# Shaping a nanobody against a bacterial imine deaminase

Our target is a bacterial reactive intermediate/imine deaminase: MKKLIHTDHAPKALGPYSQAVLDGDTLFLSGQIGIEAETGKFVEGGVEAQTHRVLKNIAAVLEAAAMGMENIVKTTIYLASMEDFQKVNEIYSRYFVKNPPARATVEVARLPLGALVEIEAIARK

Our starting binder is a nanobody of 124 residues: EVQLVESGGRLVRTGGSLRLSCAASGFTDEIVLSGWFRQAPGKEREVVAAIDTLLELTWHADFVKGRFTISRDNAKNTVYLQMNSLKPEDTAVYYCAANTGVESMRSRESYDYWGQGTQVTVSS

Folding the sequences together gives this model.
Amino acid sequence: MKKLIHTDHAPKALGPYSQAVLDGDTLFLSGQIGIEAETGKFVEGGVEAQTHRVLKNIAAVLEAAAMGMENIVKTTIYLASMEDFQKVNEIYSRYFVKNPPARATVEVARLPLGALVEIEAIARK
Amino acid sequence: EVQLVESGGRLVRTGGSLRLSCAASGFTDEIVLSGWFRQAPGKEREVVAAIDTLLELTWHADFVKGRFTISRDNAKNTVYLQMNSLKPEDTAVYYCAANTGVESMRSRESYDYWGQGTQVTVSS
């Protein structure tokens, strides 16, 4: 049975989507961009700060589902520019030290609201 | 190498308060996860509270919620456990633990570094 996951500690879903959907033991997280939940504004500091914020937003959604970063089995990283790959990868690696998830990284034409990075995840209990 | 030293454990009366400290030394720049565990005689070591400074999350076990608070002073590389409204069942050796990466906050296996422990005794 699918369950909609919601937390005030991550940016609100301002469209026809949920922050995450839990179906059985598998959690499907919507993509996150570098927006603070309380202000709705991008963090300052460019792609590096946005990457940290994205991963913190993902962690907040996981917590609402009684999961942690260790439960993530797949990520997809969307970049506004592949020139940011090394910066994003260095920060990302701090959050996935042991048993990192499967991953794809692609450059896209544009991201929502002019974001520099977006990450979506799939997690499992 | 990371070394953790707990301090502040002592005898207190029921209803009293105590603050434990855990000072970290060595390669501390990468410590992300810190936690407090406790072990009463004849019982298994159990997680009391944890803090992840990269994710900016704290967690407290239900049996201490409202009474204990974990916090961290990054400038001093020190983690604290403020213990209020102490009960005799809080009597235990309290251990500080840490890890350099993001891991499960609640699992003993997530913590690579451990202190030697500090005794807390709560008298009736």

The site on the target combines helical residues, including Arg53, Lys56, Ala59, Ala60, Glu63, Met69, Glu70, Arg94 and Tyr95, with loop residues Ala66, Met67, Gly68, Val97 and Lys98. Numbering runs sequentially along each chain and follows no antibody scheme.

The nanobody begins with two loops on this surface. In CDR2, Leu54 rests on target Arg94 and Tyr95, Leu55 lies against target Ala59, Met69 and Tyr95, and Glu56 forms a salt bridge with target Lys56. In CDR3, Val102 touches target Met69 and Tyr95, while Glu103 meets target Lys98 and Ser104 meets target Glu70. Binder Arg106 and Asp112 form salt bridges with target Glu63 and Lys98, respectively.

All structures and binding effects here are computed, so treat them as plausible guesses rather than measurements. Each step modifies the best design so far, which we call the parent.

## Step 1: Positions 54 and 55

We change leucine 54 to isoleucine and leucine 55 to tyrosine, and the predicted result is a much poorer binder than the parent.

Both leucines lie against target Tyr95 in the parent, but the variant cannot be placed reliably. Isoleucine branches closer to the backbone and tyrosine is bulkier, so either could spoil the fit. We keep the leucines.

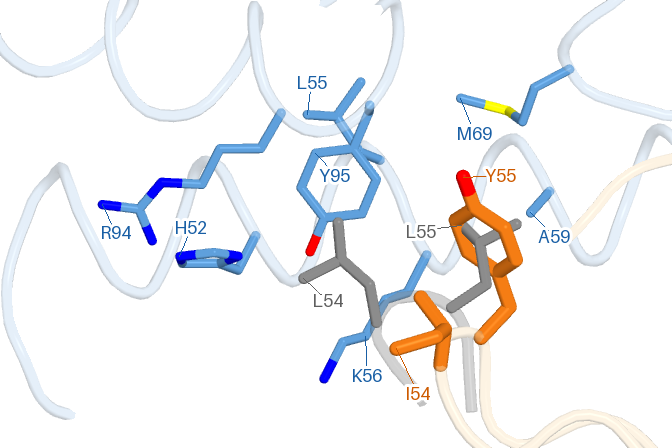
Leucine 54 to isoleucine and leucine 55 to tyrosine near target Ala59, Met69, Arg94 and Tyr95, with old side chains gray, new ones orange and target residues blue. Here and below, any dashes link polar atoms that lie close in one sampled model; a bond that most other predictions lack is treated as absent in the text.

## Step 2: Position 55

Leucine 55 to glutamine is predicted to make the nanobody less potent at binding.

Leucine occupies a largely nonpolar patch formed by target Ala59, Met69 and Tyr95. With glutamine, no dependable binding arrangement emerges, perhaps because its amide must shed water without finding good partners. The parent stays.

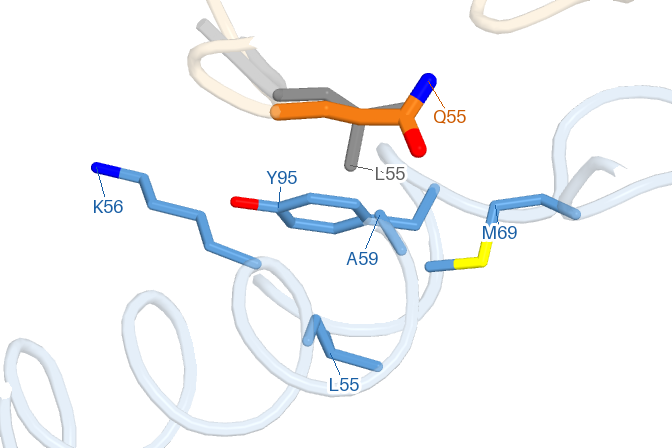
Leucine 55 to glutamine beside target Ala59, Met69 and Tyr95.

## Step 3: Positions 103 and 104

Glutamate 103 to leucine, together with serine 104 to tyrosine, is expected to raise affinity.

Where the glutamate touches target Lys98, leucine also reaches Glu70 and Val97. The serine hydrogen-bonds to target Glu70. Tyrosine holds that residue through its own backbone, spreads across target Ala66, Met67 and Gly68, and hydrogen-bonds to the Ala66 backbone.

Elsewhere, binder Leu57 meets target Ala60, and binder Arg106 gains contact with target Ala66 and a hydrogen bond to the Glu63 backbone. Binder Leu54 and Leu55 lose touch with target Arg94 and Met69, respectively. Broader coverage of the target's loops may explain the gain, though we cannot credit either substitution alone. Both go forward.

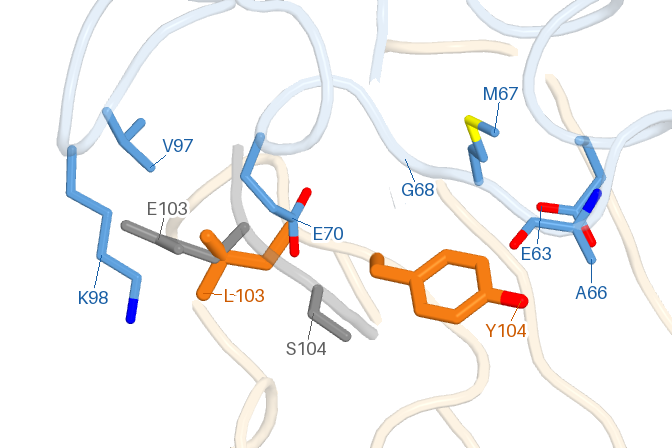
Glutamate 103 to leucine and serine 104 to tyrosine, with target Ala66, Met67, Gly68, Glu70, Val97 and Lys98.

## Step 4: Position 106

With arginine 106 changed to tyrosine, modelled binding is much weaker than in the parent.

Arginine engages both the charge and the backbone of target Glu63 while leaning on Ala66. Neutral tyrosine cannot form that salt bridge, which may be why the variant finds no convincing position on the target. We retain arginine.

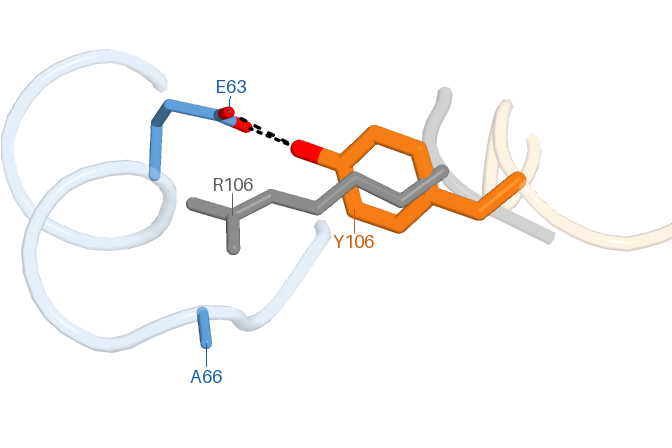
Arginine 106 to tyrosine beside target Glu63 and Ala66.

## Step 5: Positions 55 and 105

Leucine 55 to tyrosine, paired with methionine 105 to lysine, gives what is predicted to be a far poorer binder.

In the parent, the leucine touches target Ala59 and Tyr95, and the methionine touches target Glu63. Lysine might seem a natural partner for that glutamate, yet the variant's placement is uncertain. Tyrosine at 55 also appears in step 1, which makes it a suspect, but it is never tested alone. Neither substitution stays.

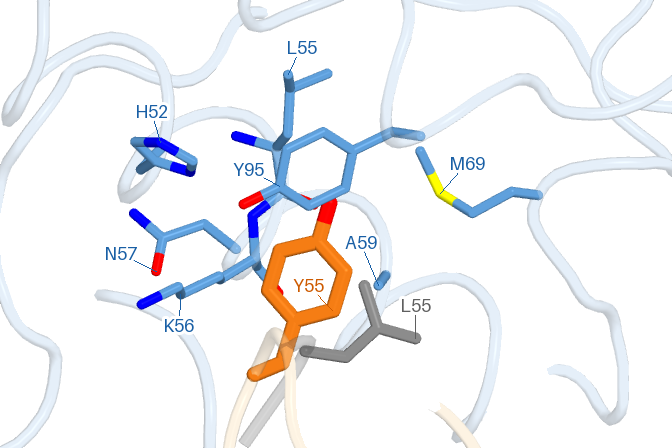
Leucine 55 to tyrosine near target Ala59, Met69 and Tyr95, with the variant laid onto the parent's pose.

## Step 6: Position 101

Glycine 101 to isoleucine makes the nanobody, by prediction, far more potent at binding.

Glycine only grazes target Val97, whereas isoleucine settles against it. Burying these hydrophobic side chains together is a plausible source of the gain, and replacing glycine may also steady CDR3. This becomes the parent.

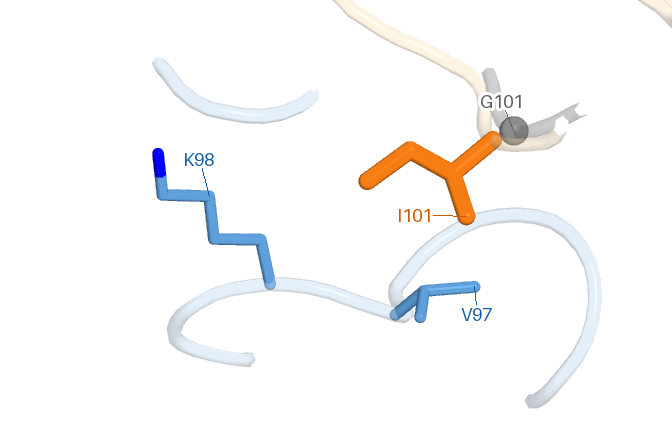
Glycine 101 to isoleucine beside target Val97 and Lys98.

## Step 7: Position 54

Leucine 54 to glutamine is expected to lower affinity.

In the current parent, leucine lies against both Arg94 and Tyr95 of the target. Glutamine keeps the Tyr95 contact and hydrogen-bonds to the Arg94 backbone, while binder Trp59 comes to touch target Glu63. The new hydrogen bond apparently does not repay the lost nonpolar packing, so leucine stays.

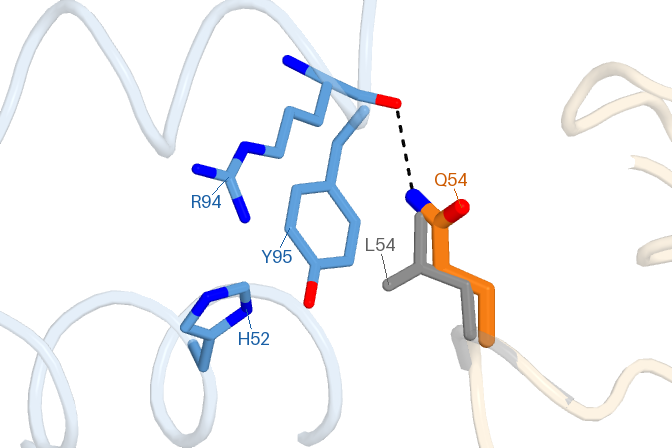
Leucine 54 to glutamine near target His52, Arg94 and Tyr95.

## Step 8: Position 104

When we change tyrosine 104 to leucine, computed binding is much weaker than in the parent.

Leucine touches only target Met67, giving up the packing on Ala66 and Gly68 and the hydrogen bonds to Ala66 and Glu70. Binder Leu55 regains target Met69, but binder Met105 leaves target Glu63. Hydrophobicity alone seems insufficient here, and we keep tyrosine.

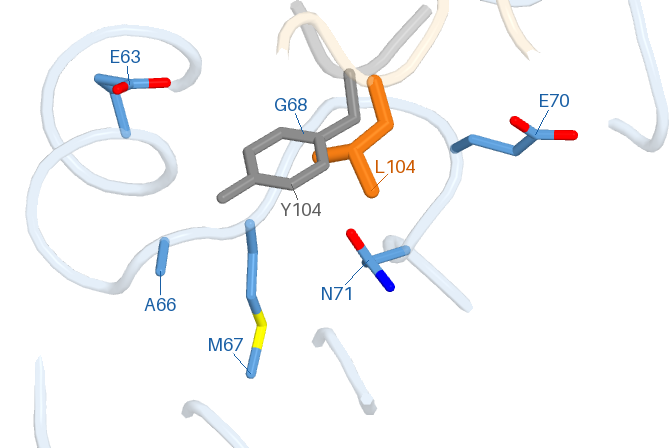
Tyrosine 104 to leucine beside target Ala66, Met67, Gly68 and Glu70.

## Step 9: Positions 54 and 103

Leucine 54 to tyrosine with leucine 103 to histidine is predicted to give a poorer binder than the parent.

The new tyrosine keeps target Tyr95 but loses Arg94. Histidine trades leucine's packing against target Glu70 for a hydrogen bond, and binder Ile101 comes away from target Val97. Lost packing may again outweigh a polar gain, though we cannot divide the blame. Both leucines remain.

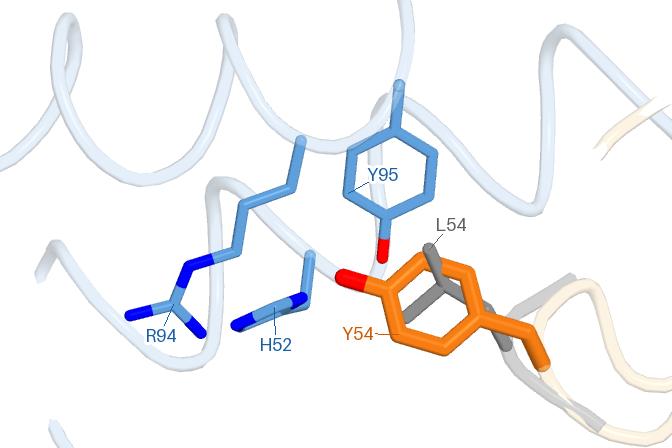
Leucine 54 to tyrosine near target His52, Arg94 and Tyr95.

## Step 10: Positions 103 and 104

Leucine 103 to valine and tyrosine 104 to valine together leave the nanobody far less potent in predicted binding.

The parent's residues cover target Glu70 and the loop from Ala66 to Gly68. Short, branched valines may be unable to span that surface, and the variant has no trustworthy placement. We set it aside.

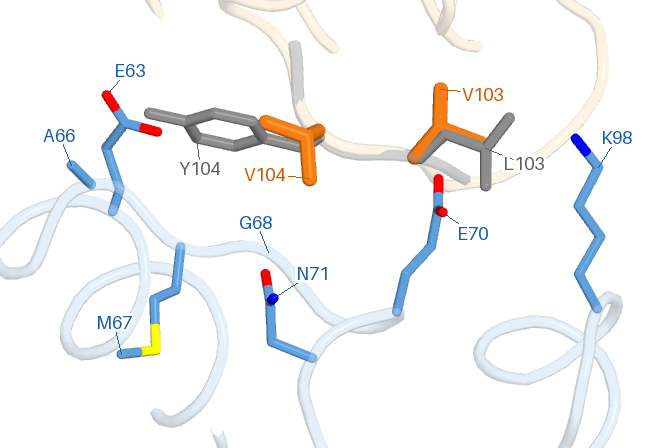
Leucine 103 to valine and tyrosine 104 to valine, with target Ala66, Met67, Gly68, Glu70 and Lys98.

## Step 11: Position 104

Tyrosine 104 to valine, on its own, is expected to lower affinity sharply.

Again the complex is too uncertain for us to read its contacts. This substitution is therefore damaging even with binder Leu103 intact, presumably because valine can neither cover the target loop nor offer a side-chain hydrogen bond to Ala66. The parent stands.

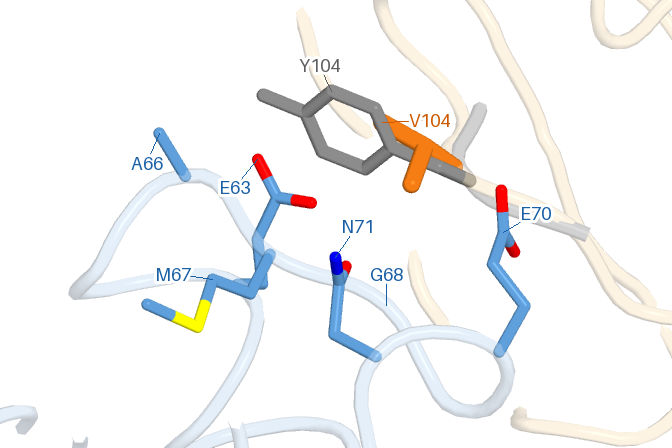
Tyrosine 104 to valine beside target Ala66, Met67, Gly68 and Glu70.

## Step 12: Position 104

With tyrosine 104 changed to asparagine, the modelled hold on the target is much weaker.

Asparagine preserves the hydrogen bonds to target Ala66 and Glu70 and still touches Met67 and Gly68, but no longer packs against Ala66. Target Glu63 loses binder Met105 while gaining packing and a hydrogen bond from binder Trp59. These modest shifts hardly explain so large a drop, although the ring's broad surface may matter. Tyrosine stays.

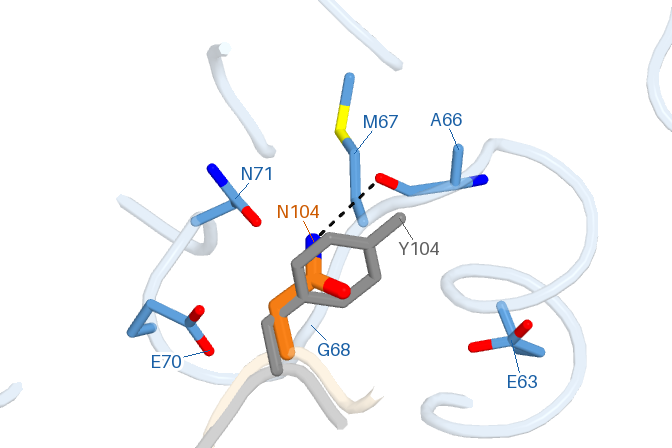
Tyrosine 104 to asparagine near target Glu63, Ala66, Met67, Gly68 and Glu70.

## Step 13: Positions 56 and 103

Glutamate 56 to glutamine with leucine 103 to tyrosine is predicted to yield a much poorer binder.

The glutamate forms salt bridges with target Arg53 and Lys56, whereas neutral glutamine only touches and hydrogen-bonds to Lys56. Tyrosine rests on target Glu70 as leucine does, and binder Met105 loses target Glu63. The missing charge is a reasonable explanation, but this pair does not isolate it. We keep neither substitution.

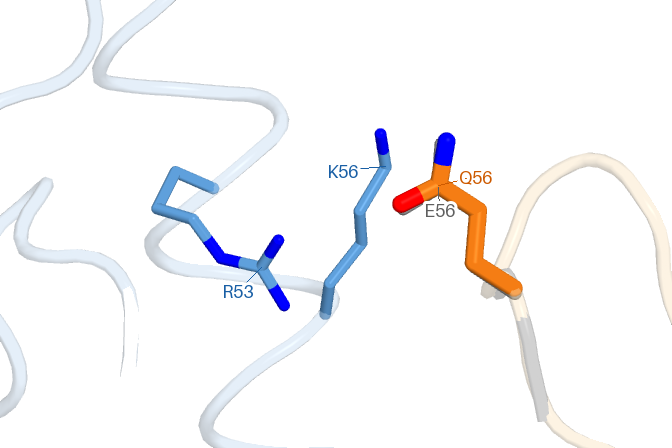
Glutamate 56 to glutamine beside target Arg53 and Lys56.

## Step 14: Positions 104 and 105

Tyrosine 104 to glycine and methionine 105 to isoleucine are computed to make binding far less potent.

Glycine retains only the backbone hydrogen bond to target Glu70, and isoleucine scarcely reaches target Glu63, where methionine packs. Binder Leu55 picks up target Met69, but that apparently cannot offset the surface lost from CDR3. The parent is unchanged.

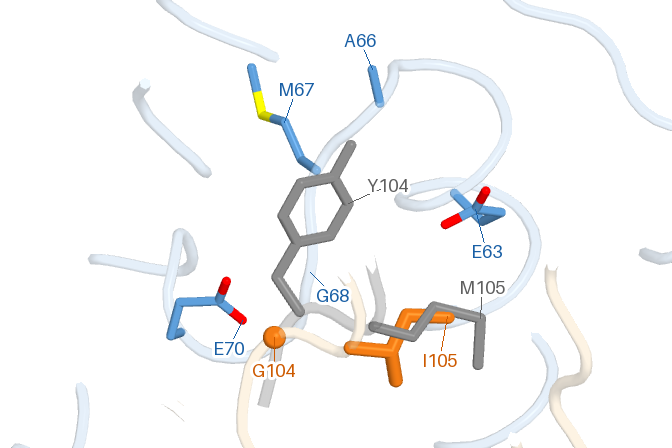
Tyrosine 104 to glycine and methionine 105 to isoleucine, with target Glu63, Ala66, Met67, Gly68 and Glu70.

## Step 15: Position 104

Tyrosine 104 to arginine is expected to reduce affinity.

Arginine keeps the backbone hydrogen bond to target Glu70 and adds packing and a salt bridge there. However, it abandons the target loop from Ala66 to Gly68, and binder Met105 loses target Glu63. The charge pair seems to compensate only in part, so we keep tyrosine.

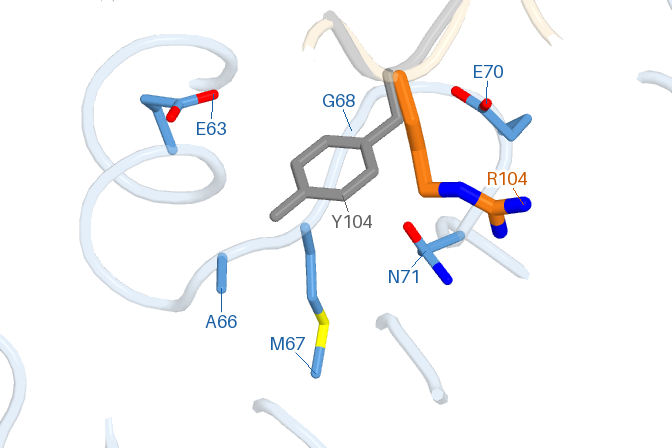
Tyrosine 104 to arginine near target Ala66, Met67, Gly68 and Glu70.

## Step 16: Position 104

With tyrosine 104 changed to tryptophan, predicted binding is weaker than in the parent.

Tryptophan covers target Ala66, Met67 and Gly68 and keeps the backbone bond to Glu70, while binder Leu55 gains target Met69. Missing is the hydrogen bond to the Ala66 backbone. Taken with asparagine, this suggests that tyrosine suits this parent by combining a broad ring with a hydrogen-bond donor. It stays.

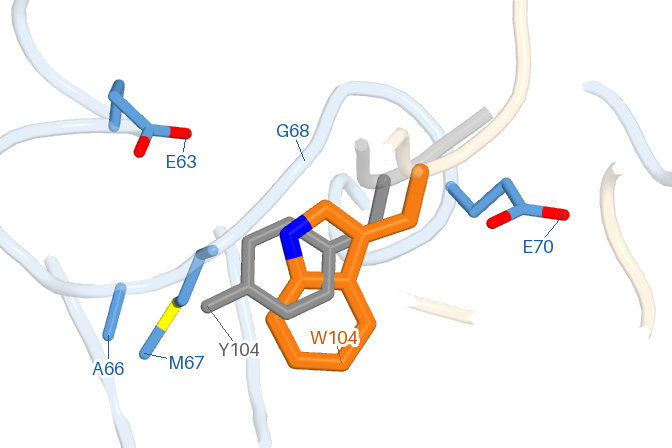
Tyrosine 104 to tryptophan beside target Ala66, Met67, Gly68 and Glu70.

## Step 17: Position 102

Valine 102 to proline is predicted to give a better binder than the parent.

The parent's valine touches target Met69, whereas proline rests on target Tyr95. Binder Leu55 takes up the Met69 contact, and binder Leu57 reaches target Glu63. Proline restricts the backbone and may hold CDR3 in a shape that lets both binder loops fit more closely. We carry it forward.

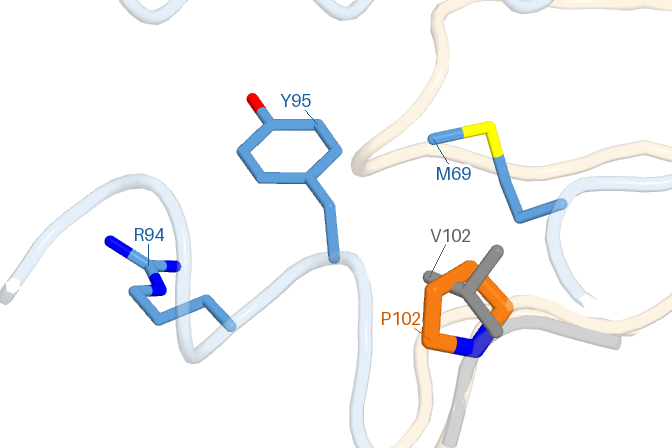
Valine 102 to proline near target Met69, Arg94 and Tyr95.

## What this target wants

The best design overall has this sequence: EVQLVESGGRLVRTGGSLRLSCAASGFTDEIVLSGWFRQAPGKEREVVAAIDTLLELTWHADFVKGRFTISRDNAKNTVYLQMNSLKPEDTAVYYCAANTIPLYMRSRESYDYWGQGTQVTVSS

It carries Ile101, Pro102, Leu103 and Tyr104, all in CDR3. Its interface is confidently modelled, and it is predicted to bind far better than the starting nanobody.

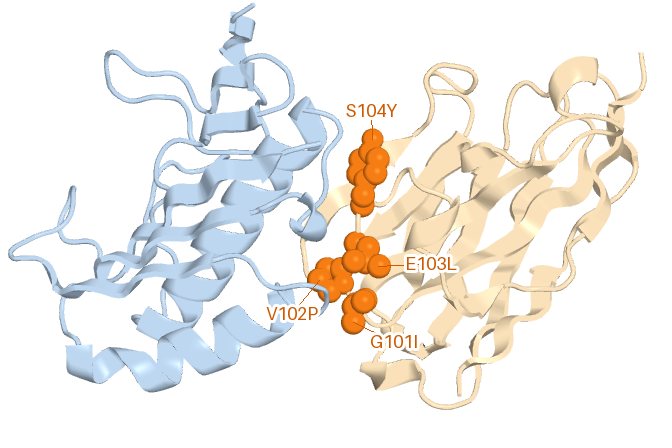
The whole final complex, with the target pale blue, the binder pale orange and side chains that differ from the start as orange spheres.

In CDR2, the predictions favor leucines at 54 and 55 around target Tyr95, with binder Leu57 lying along target Ala59, Ala60 and Glu63. An acidic residue at 56 appears to suit target Arg53 and Lys56, although that evidence comes from a paired substitution.

In CDR3, they favor hydrophobic isoleucine at 101 against target Val97, proline at 102 against target Tyr95, and positively charged arginine at 106 against target Glu63. Binder Leu103 and Met105 add packing, but neither is tested alone. At 104, tyrosine beats every replacement tried. Its hydrogen bond to target Ala66 is absent from the final model, so covering that loop looks like its most consistent role.

The predictions argue against shrinking the side chain at 104, removing the charges that face target Glu63 or Arg53 and Lys56, and putting glutamine at 54 or 55. On this surface, they favor preserving close packing over trading it for a new hydrogen bond or salt bridge.